Substitutions in a minibinder against tubulin-specific chaperone A

The site on bacterial tubulin-specific chaperone A poses a problem of mixed chemistry. Its helices display aromatic rings and leucines among acidic, basic and amide side chains. A binder has to cover the nonpolar surfaces while compensating any polar group that it cuts off from water.

Target sequence: MTISDRYREITREVRAFVTGLGEGEEGAENRRFREAGKALATLDELREAVGDIPRIKLESSLTPVLLKAHQKLDQARLLFEEAGEEDRAAKAWELEQKIYRLLNDL

Starting binder, 92 residues: GFAAAARFLKEQLASEEPDPRIAEIQEAVEPSIIVSVEGEKMIAEDKKTGEVNIISSKEEIDELLEKAYRERDPPLLLVALLFNKAYNLLNQ

The predicted pose of the binder on its target:
């Protein structure tokens, strides 16, 4: 899989996670859901463009976005733990790990 | 090998214009972990707990990553990423 394909895959997984949180209109009012949504929004800004980024520029283009998404997911994870939502906290952690693996391979 | 990567990381930490690939990760690490290089070893000290991890080889970078996963420690994951990036940039 190319780096851009892996980026898109991570974005899809984060979107699936965030979409599952929003199955109640009230989800948008909770900080834990908003922080997860910020991670998705950050990743989505490059989703359509990532395939057009030259390989030599992929690392510099993706690194800040991936680090920000990781930070937002970690904020969400801690908030899910505070709320007692352990399954969601565990999922956020899994997504953080996937982001780390991509960062390591850039 | 690793000694060259440690020297490279030391130079980057001291630089006024570091490589963005190192600088962006270091910026993410800096709030939580003090990173330094001594005796061609990469050193991470947790600002909150005082825990020190001293890394002397690529294998020990990998072990640090496994420890971070086991302990669910995002700052430690980021510092393992930083050390691995320094290693990979020098040892391609």
């Amino acid at each position: 899989m190319t780096i851009s394909d892996r980026y898109r895959e991570i974005t899809r997984e984060v979107r699936a996670f965030v979409t599952g949180l929003g199955e109640g209109e009230e989800g948008a009012e909770n900080r834990r859901f908003r922080e997860a949504g910020k991670a998705l929004a950050t990743l989505d800004e490059l989703r359509e463009a990532v395939g057009d980024i030259p390989r030599i520029k992929l690392e510099s283009s993706l690194t800040p976005v991936l680090l920000k998404a990781h930070q937002k997911l970690d904020q969400a994870r801690l908030l899910f733990e505070e709320a007692g939502e352990e399954d969601r906290a565990a999922k956020a952690w899994e997504l953080e790990q996937k982001i780390y693996r991509l960062l390591n391979d850039l | 090998g690793f000694a060259a990567a440690a020297r490279f990381l030391k130079e980057q930490l001291a630089s006024e214009e570091p490589d963005p690939r190192i600088a962006e990760i270091q910026e993410a690490v800096e709030p939580s972990i003090i990173v330094s290089v001594e005796g061609e070893k990469m050193i991470a000290e947790d600002k909150k707990t005082g825990e020190v991890n001293i890394i002397s080889s690529k294998e020990e970078i990998d072990e640090l990553l496994e420890k971070a996963y086991r302990e669910r420690d995002p700052p430690l994951l980021l510092v393992a990423l930083l050390f691995n990036k320094a290693y990979n940039l020098l040892n391609q």

All the structures and outcomes below are computed rather than measured, and come from evaluating the interface of each predicted complex.

At the start, the binder's second helix sets Arg21 against target Glu59, and Glu24 against target Thr63 and Pro64. Tyr69 in its third helix meets target Gln97, and loop residue Arg72 meets target Trp93. Its fourth helix brings Pro74, Leu77, Leu78, Leu81 and Lys85 to the interface. Each design is made from, and compared with, the best sequence so far, called the parent sequence.

What does the substitution Leu81Phe do in the binder's fourth helix?

Result: It is predicted to weaken binding and is not kept. Leu81 rests against target Leu103 and Asn104. Phenylalanine is also hydrophobic, but its rigid ring may fit poorly there. The variant cannot be placed reliably on the target, so its contacts are unknown.

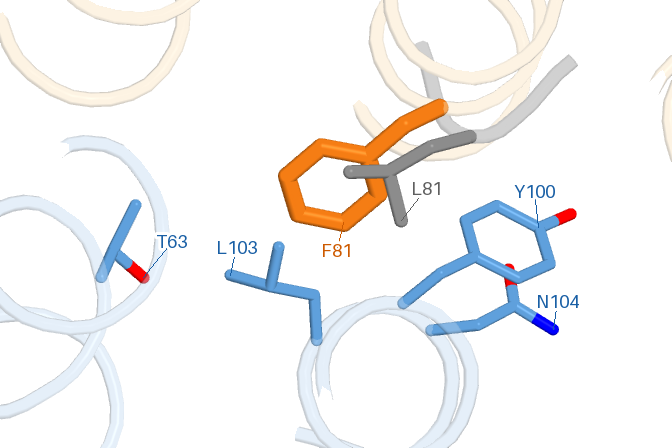
Leu81Phe near target Thr63, Tyr100, Leu103 and Asn104, with the old side chain gray, the new one orange and target residues blue. In every panel, a dashed line is a polar contact in that particular model; the text counts only contacts that most of the models share.

What happens with Leu81Gly at the same position?

Result: This design is expected to be a much weaker binder, and the parent sequence stands. No dependable complex emerges. Glycine removes the side chain that met target Leu103 and Asn104, and its flexibility may also loosen the helix.

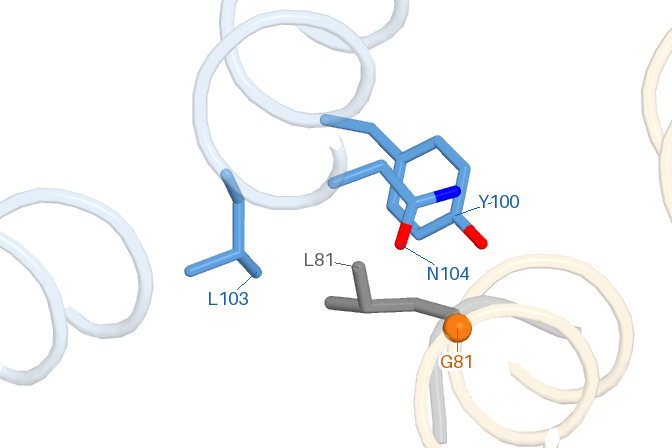
Leu81Gly with target Tyr100, Leu103 and Asn104.

One turn along that helix, how does Lys85Phe fare?

Result: It is predicted to be strongly deleterious and is dropped. Lys85 forms a salt bridge with target Glu59, which an uncharged ring cannot do. That loss is a plausible cause, though the new complex is too uncertain to inspect.

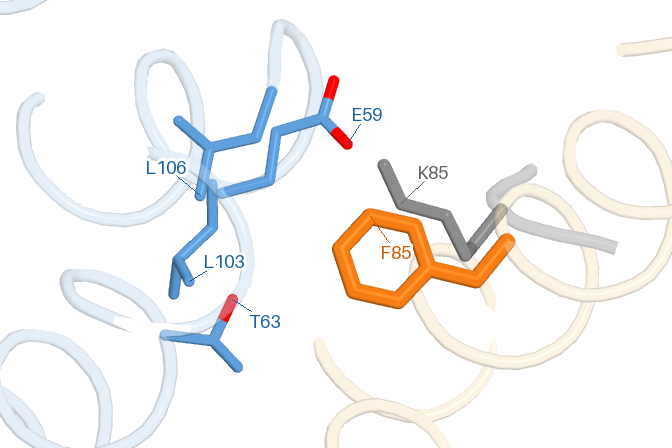
Lys85Phe with target Glu59, Thr63, Leu103 and Leu106.

What is the effect of Glu24Gln in the binder's second helix?

Result: It is predicted to strengthen binding and enters the parent sequence. Both side chains lie against target Thr63 and Pro64, so the contacts do not explain the gain. Glutamine keeps the shape without the negative charge, which may suit an uncharged patch near target Glu59.

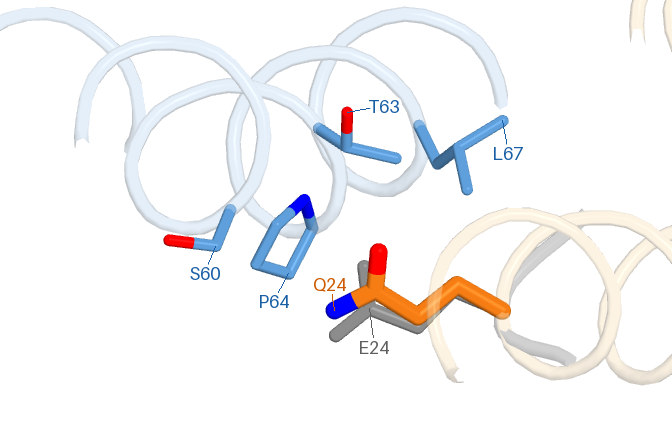
Glu24Gln with target Ser60, Thr63, Pro64 and Leu67.

What follows from Ala28Val, a turn farther on?

Result: The substitution is predicted to be neutral, and alanine stays. Valine keeps alanine's contact with target Leu67 and also reaches target Gln71, but the added contact brings no evident benefit.

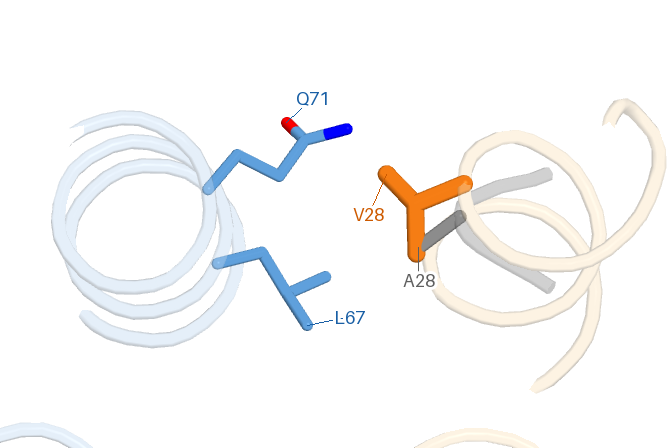
Ala28Val with target Leu67 and Gln71.

How does Asn84Arg in the fourth helix affect the binder?

Result: Binding is predicted to weaken, so Asn84 remains. Its amide forms a hydrogen bond with target Asn104, whereas arginine only grazes that residue. The longer side chain probably overshoots a nearby partner.

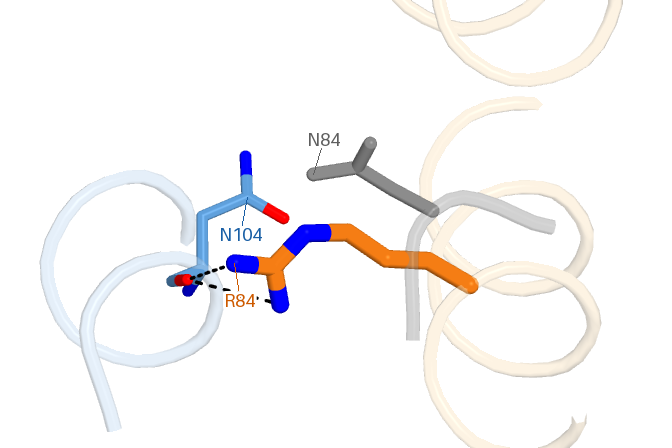
Asn84Arg with target Asn104.

What does Leu81Arg do to the parent sequence?

Result: It is predicted to weaken binding greatly and is discarded. In this parent, Leu81 contacts target Tyr100 as well as Leu103 and Asn104. The variant yields no trustworthy arrangement, but burying a charge against this largely nonpolar surface is likely to be costly.

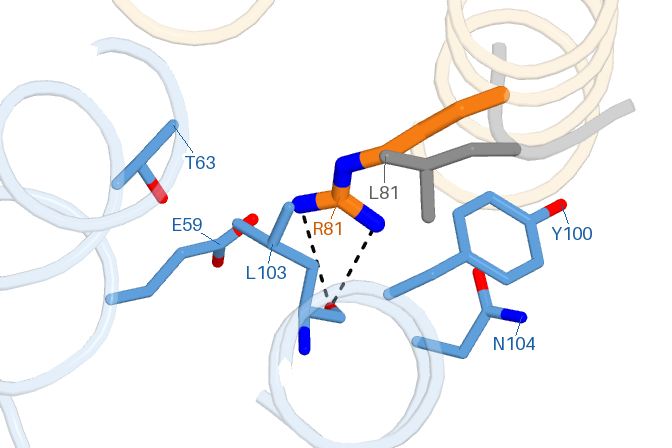
Leu81Arg with target Glu59, Thr63, Tyr100, Leu103 and Asn104.

What comes of Arg21Lys in the binder's second helix?

Result: The design is expected to be a weaker binder, and Arg21 stays. Both residues lie against target Glu59, and lysine adds a salt bridge to it, so the contacts do not account for the loss. An exposed ion pair can be worth little, because water already solvates both charges well.

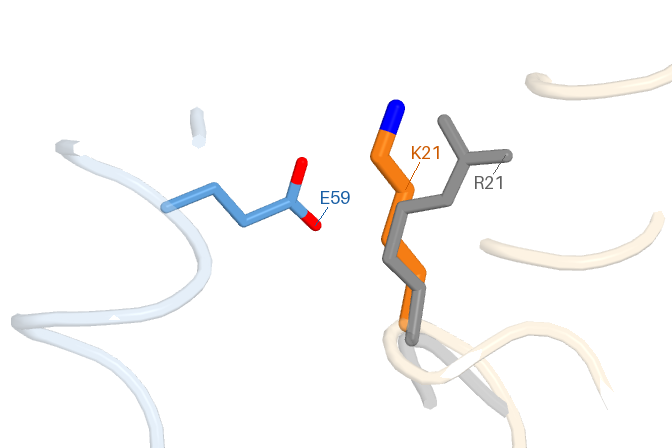
Arg21Lys with target Glu59.

How does the reverse exchange, Lys85Arg, fare in the fourth helix?

Result: It is predicted to be deleterious and is not adopted. Arginine preserves the salt bridge to target Glu59, presses against that residue, and adds hydrogen bonds to target Thr63 and the Leu103 backbone. These contacts leave the outcome unexplained. Perhaps fitting and desolvating the larger group costs more than the bonds return.

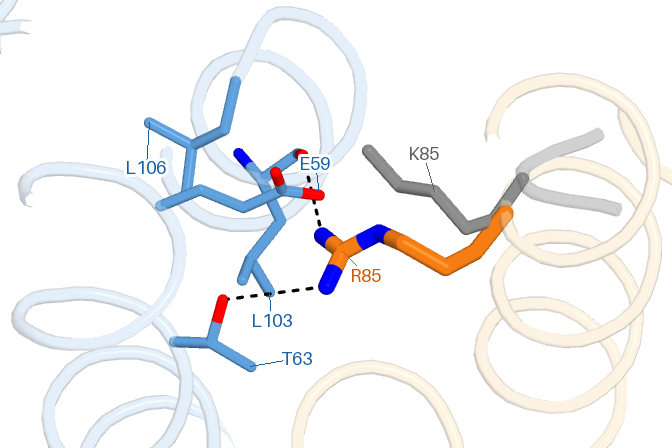
Lys85Arg with target Glu59, Thr63, Leu103 and Leu106.

What happens when the binder carries Leu81Tyr?

Result: A much weaker binder is expected, and leucine is retained. With no reliable model of the complex, one can only infer that a bulky ring with a polar hydroxyl fits badly where leucine meets target Tyr100, Leu103 and Asn104.

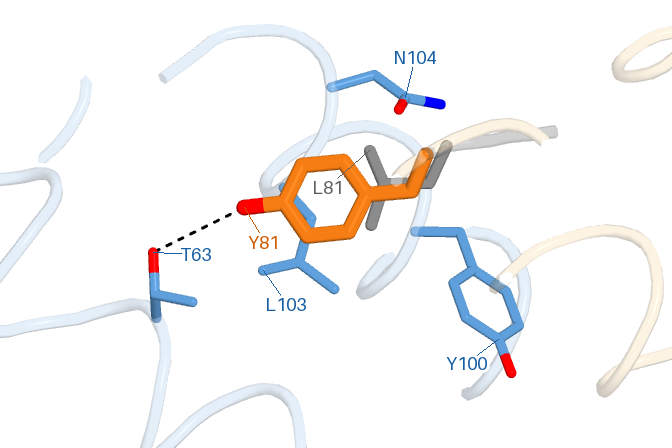
Leu81Tyr with target Thr63, Tyr100, Leu103 and Asn104.

What is the outcome of Lys85Trp?

Result: It is predicted to weaken binding sharply, leaving the parent sequence unchanged. As with phenylalanine here, the binder's placement is uncertain and the salt bridge to target Glu59 is impossible. Both aromatic residues fare worse than arginine, suggesting that positive charge matters at this position.

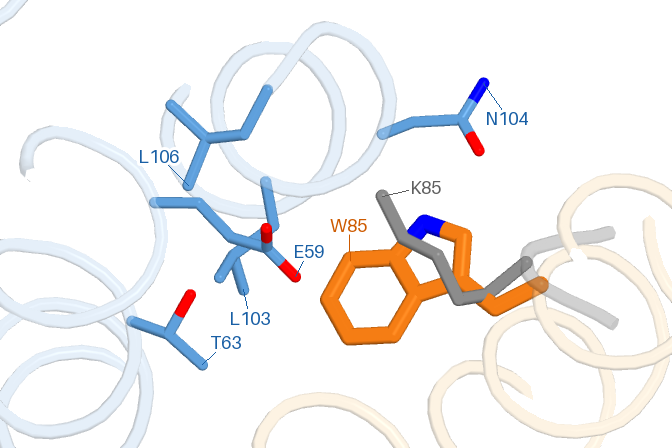
Lys85Trp with target Glu59, Thr63, Leu103, Asn104 and Leu106.

In the binder's third helix, what does Leu65Glu do?

Result: It is predicted to strengthen binding greatly, and this design becomes the parent sequence. Leucine simply leans on target Tyr100, while glutamate keeps that contact and adds a hydrogen bond. A carboxylate is a good acceptor for a tyrosine hydroxyl, which may explain the gain. Other contacts shift too: binder Tyr69 gains target Trp93 and binder Leu78 gains target Leu67, while binder Leu77 loses target Trp93 and binder Asn84 loses its hydrogen bond to target Asn104.

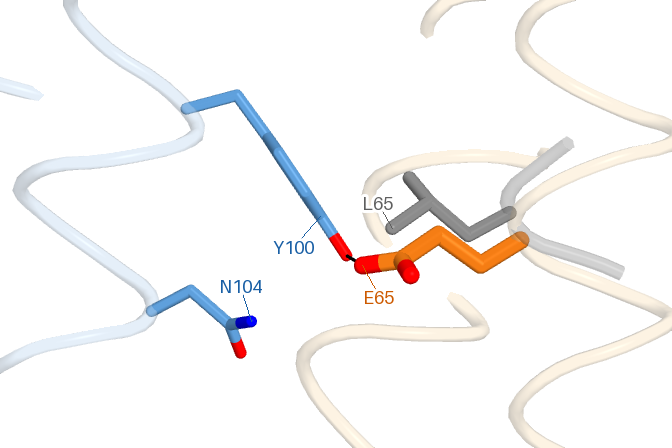
Leu65Glu with target Tyr100 and Asn104.

What do Ala28Ile, Glu65Asp and Leu77Ala do together, in the second, third and fourth helices?

Result: The combination is predicted to be strongly deleterious, and none of it is kept. Ile28 contacts target Leu67 and adds Gln71. Asp65 keeps the packing and hydrogen bond with target Tyr100 and gains a salt bridge to target Arg101, and Ala77 still touches Tyr100. Elsewhere, binder Arg21 gains a salt bridge to target Glu59, but binder Gln24 and Leu78 lose target Thr63 and Leu67, respectively. Shortening two side chains around Tyr100 may loosen the fit, but no single substitution can be blamed.

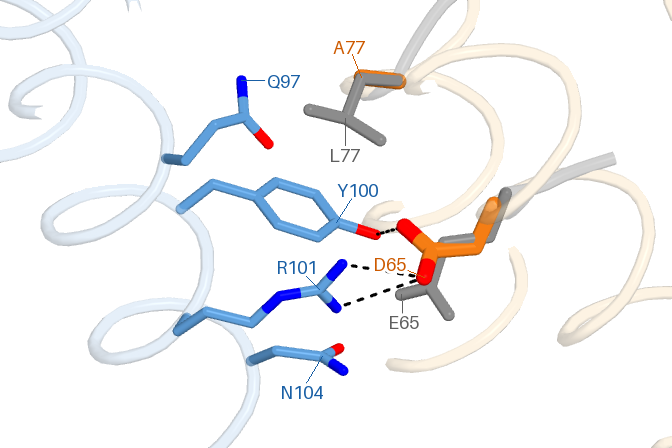
Glu65Asp and Leu77Ala with target Gln97, Tyr100, Arg101 and Asn104.

Near the start of the binder's fourth helix, what is the effect of Pro74Ala?

Result: It is predicted to be beneficial and is carried forward. Proline contacts target Asp74 and Trp93, while alanine contacts only Asp74, so added packing is not the reason. Removing the proline ring may let the backbone settle more favorably.

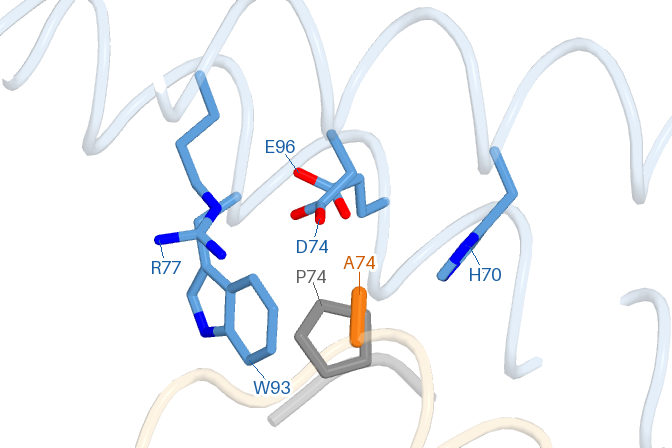
Pro74Ala with target His70, Asp74, Arg77, Trp93 and Glu96.

How does Arg72Leu fare in the preceding loop?

Result: Predicted binding is essentially unchanged, so the parent sequence keeps arginine. Either residue lies against target Trp93 and forms a backbone hydrogen bond to target Arg77, although binder Tyr69 loses its contact with Trp93 in the variant. The positive charge at position 72 appears dispensable.

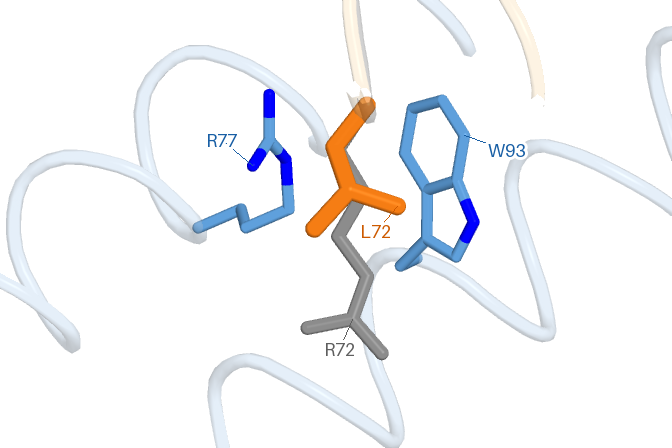
Arg72Leu with target Arg77 and Trp93.

What does Leu81Val do in the fourth helix?

Result: It is predicted to weaken binding and is set aside. Valine scarcely reaches target Tyr100, Leu103 and Asn104, all of which leucine contacts. Taken with the other substitutions here, this suggests that the position needs leucine's length and shape as well as its hydrophobicity.

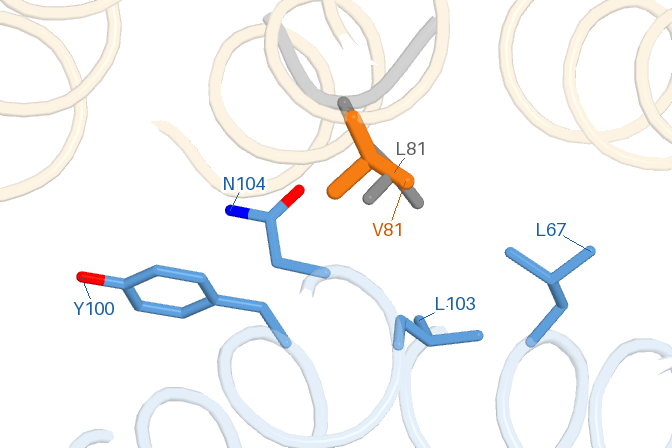
Leu81Val with target Leu67, Tyr100, Leu103 and Asn104.

What follows from Ile25Val in the binder's second helix?

Result: This substitution is predicted to be neutral and is not taken up. Both residues only brush target Leu67, so shortening the side chain probably gives up little.

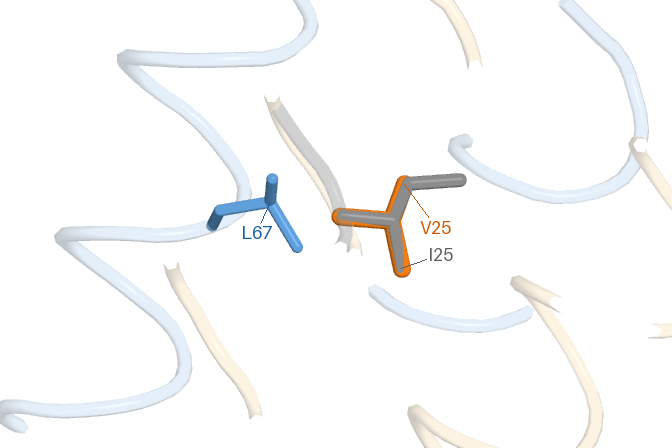
Ile25Val with target Leu67.

What happens when Gln24Trp in the second helix is combined with Arg72Trp and Asp73Ser in the loop?

Result: The design is expected to be a stronger binder and becomes the parent sequence. In the outgoing parent, Gln24 contacts only target Thr63, whereas Trp24 spans Ser60, Thr63 and Pro64. Trp72 keeps the backbone hydrogen bond to target Arg77 and the contact with Trp93, and also lies against target Arg77, Ala89 and Ala90. Ser73, like aspartate, hardly meets Trp93.

Binder Leu77 regains target Trp93, and binder Asn84 regains its hydrogen bond to target Asn104. Meanwhile binder Ala28 and Leu78 lose target Leu67, and binder Tyr69 loses target Trp93. Broader coverage by the indole rings is a plausible source of the gain, but the three substitutions cannot be credited separately.

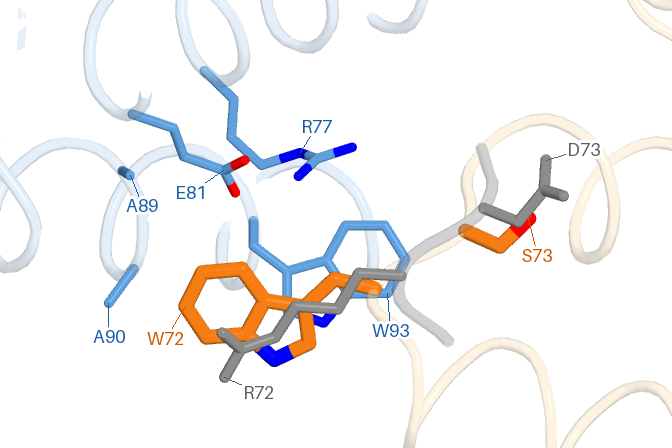
Arg72Trp and Asp73Ser with target Arg77, Glu81, Ala89, Ala90 and Trp93.

What is the effect of Ser73Ala in that loop?

Result: It is predicted to be neutral, and serine stays. Neither side chain does more than skim target Trp93. Binder Ala28 recovers its contact with target Leu67, to no apparent advantage.

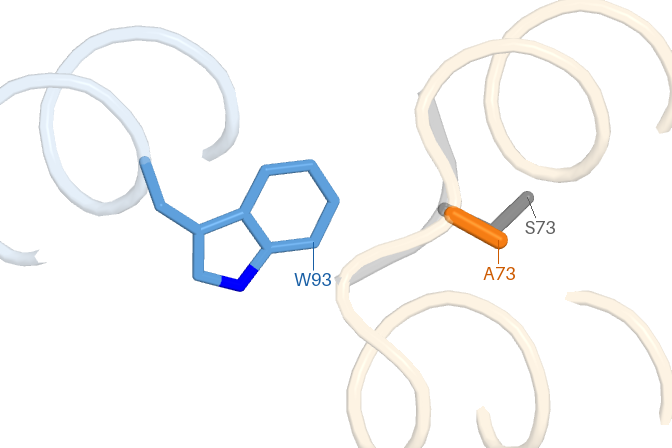
Ser73Ala with target Trp93.

The best design overall carries Glu24Trp, Leu65Glu, Arg72Trp, Asp73Ser and Pro74Ala relative to the start. It is expected to be a much stronger binder than the starting sequence, and its interface is modelled with confidence.

Final sequence: GFAAAARFLKEQLASEEPDPRIAWIQEAVEPSIIVSVEGEKMIAEDKKTGEVNIISSKEEIDELEEKAYREWSAPLLLVALLFNKAYNLLNQ

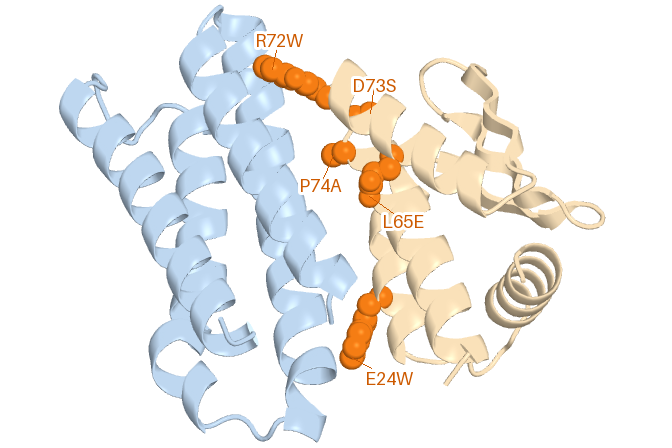
The whole final complex, with the target pale blue, the binder pale orange and the side chains that differ from the start shown as orange spheres.

For this target, the predictions favor a fourth helix with leucine at binder position 81, fitted against target Tyr100, Leu103 and Asn104, and lysine at 85, paired with target Glu59. They prefer asparagine to arginine at 84, opposite target Asn104, and arginine to lysine at 21, beside target Glu59. Glutamate at 65, hydrogen-bonded to target Tyr100, gives the largest predicted gain from a single substitution, and alanine is preferred to proline at 74. An uncharged residue suits position 24, over target Thr63 and Pro64. Tryptophan there and at 72, beside target Trp93, is favored as a set with serine at 73. Binder Tyr69, Leu77 and Leu78 complete the packing, though none is varied alone, and positions 25, 28 and 73 tolerate the small changes made singly.

The predictions argue against smaller, aromatic or positively charged residues at 81, aromatic residues or arginine at 85, and the combination of Ile28, Asp65 and Ala77. They also caution against choosing a side chain for its extra salt bridges or hydrogen bonds alone, since several designs gain these and are still expected to bind more weakly.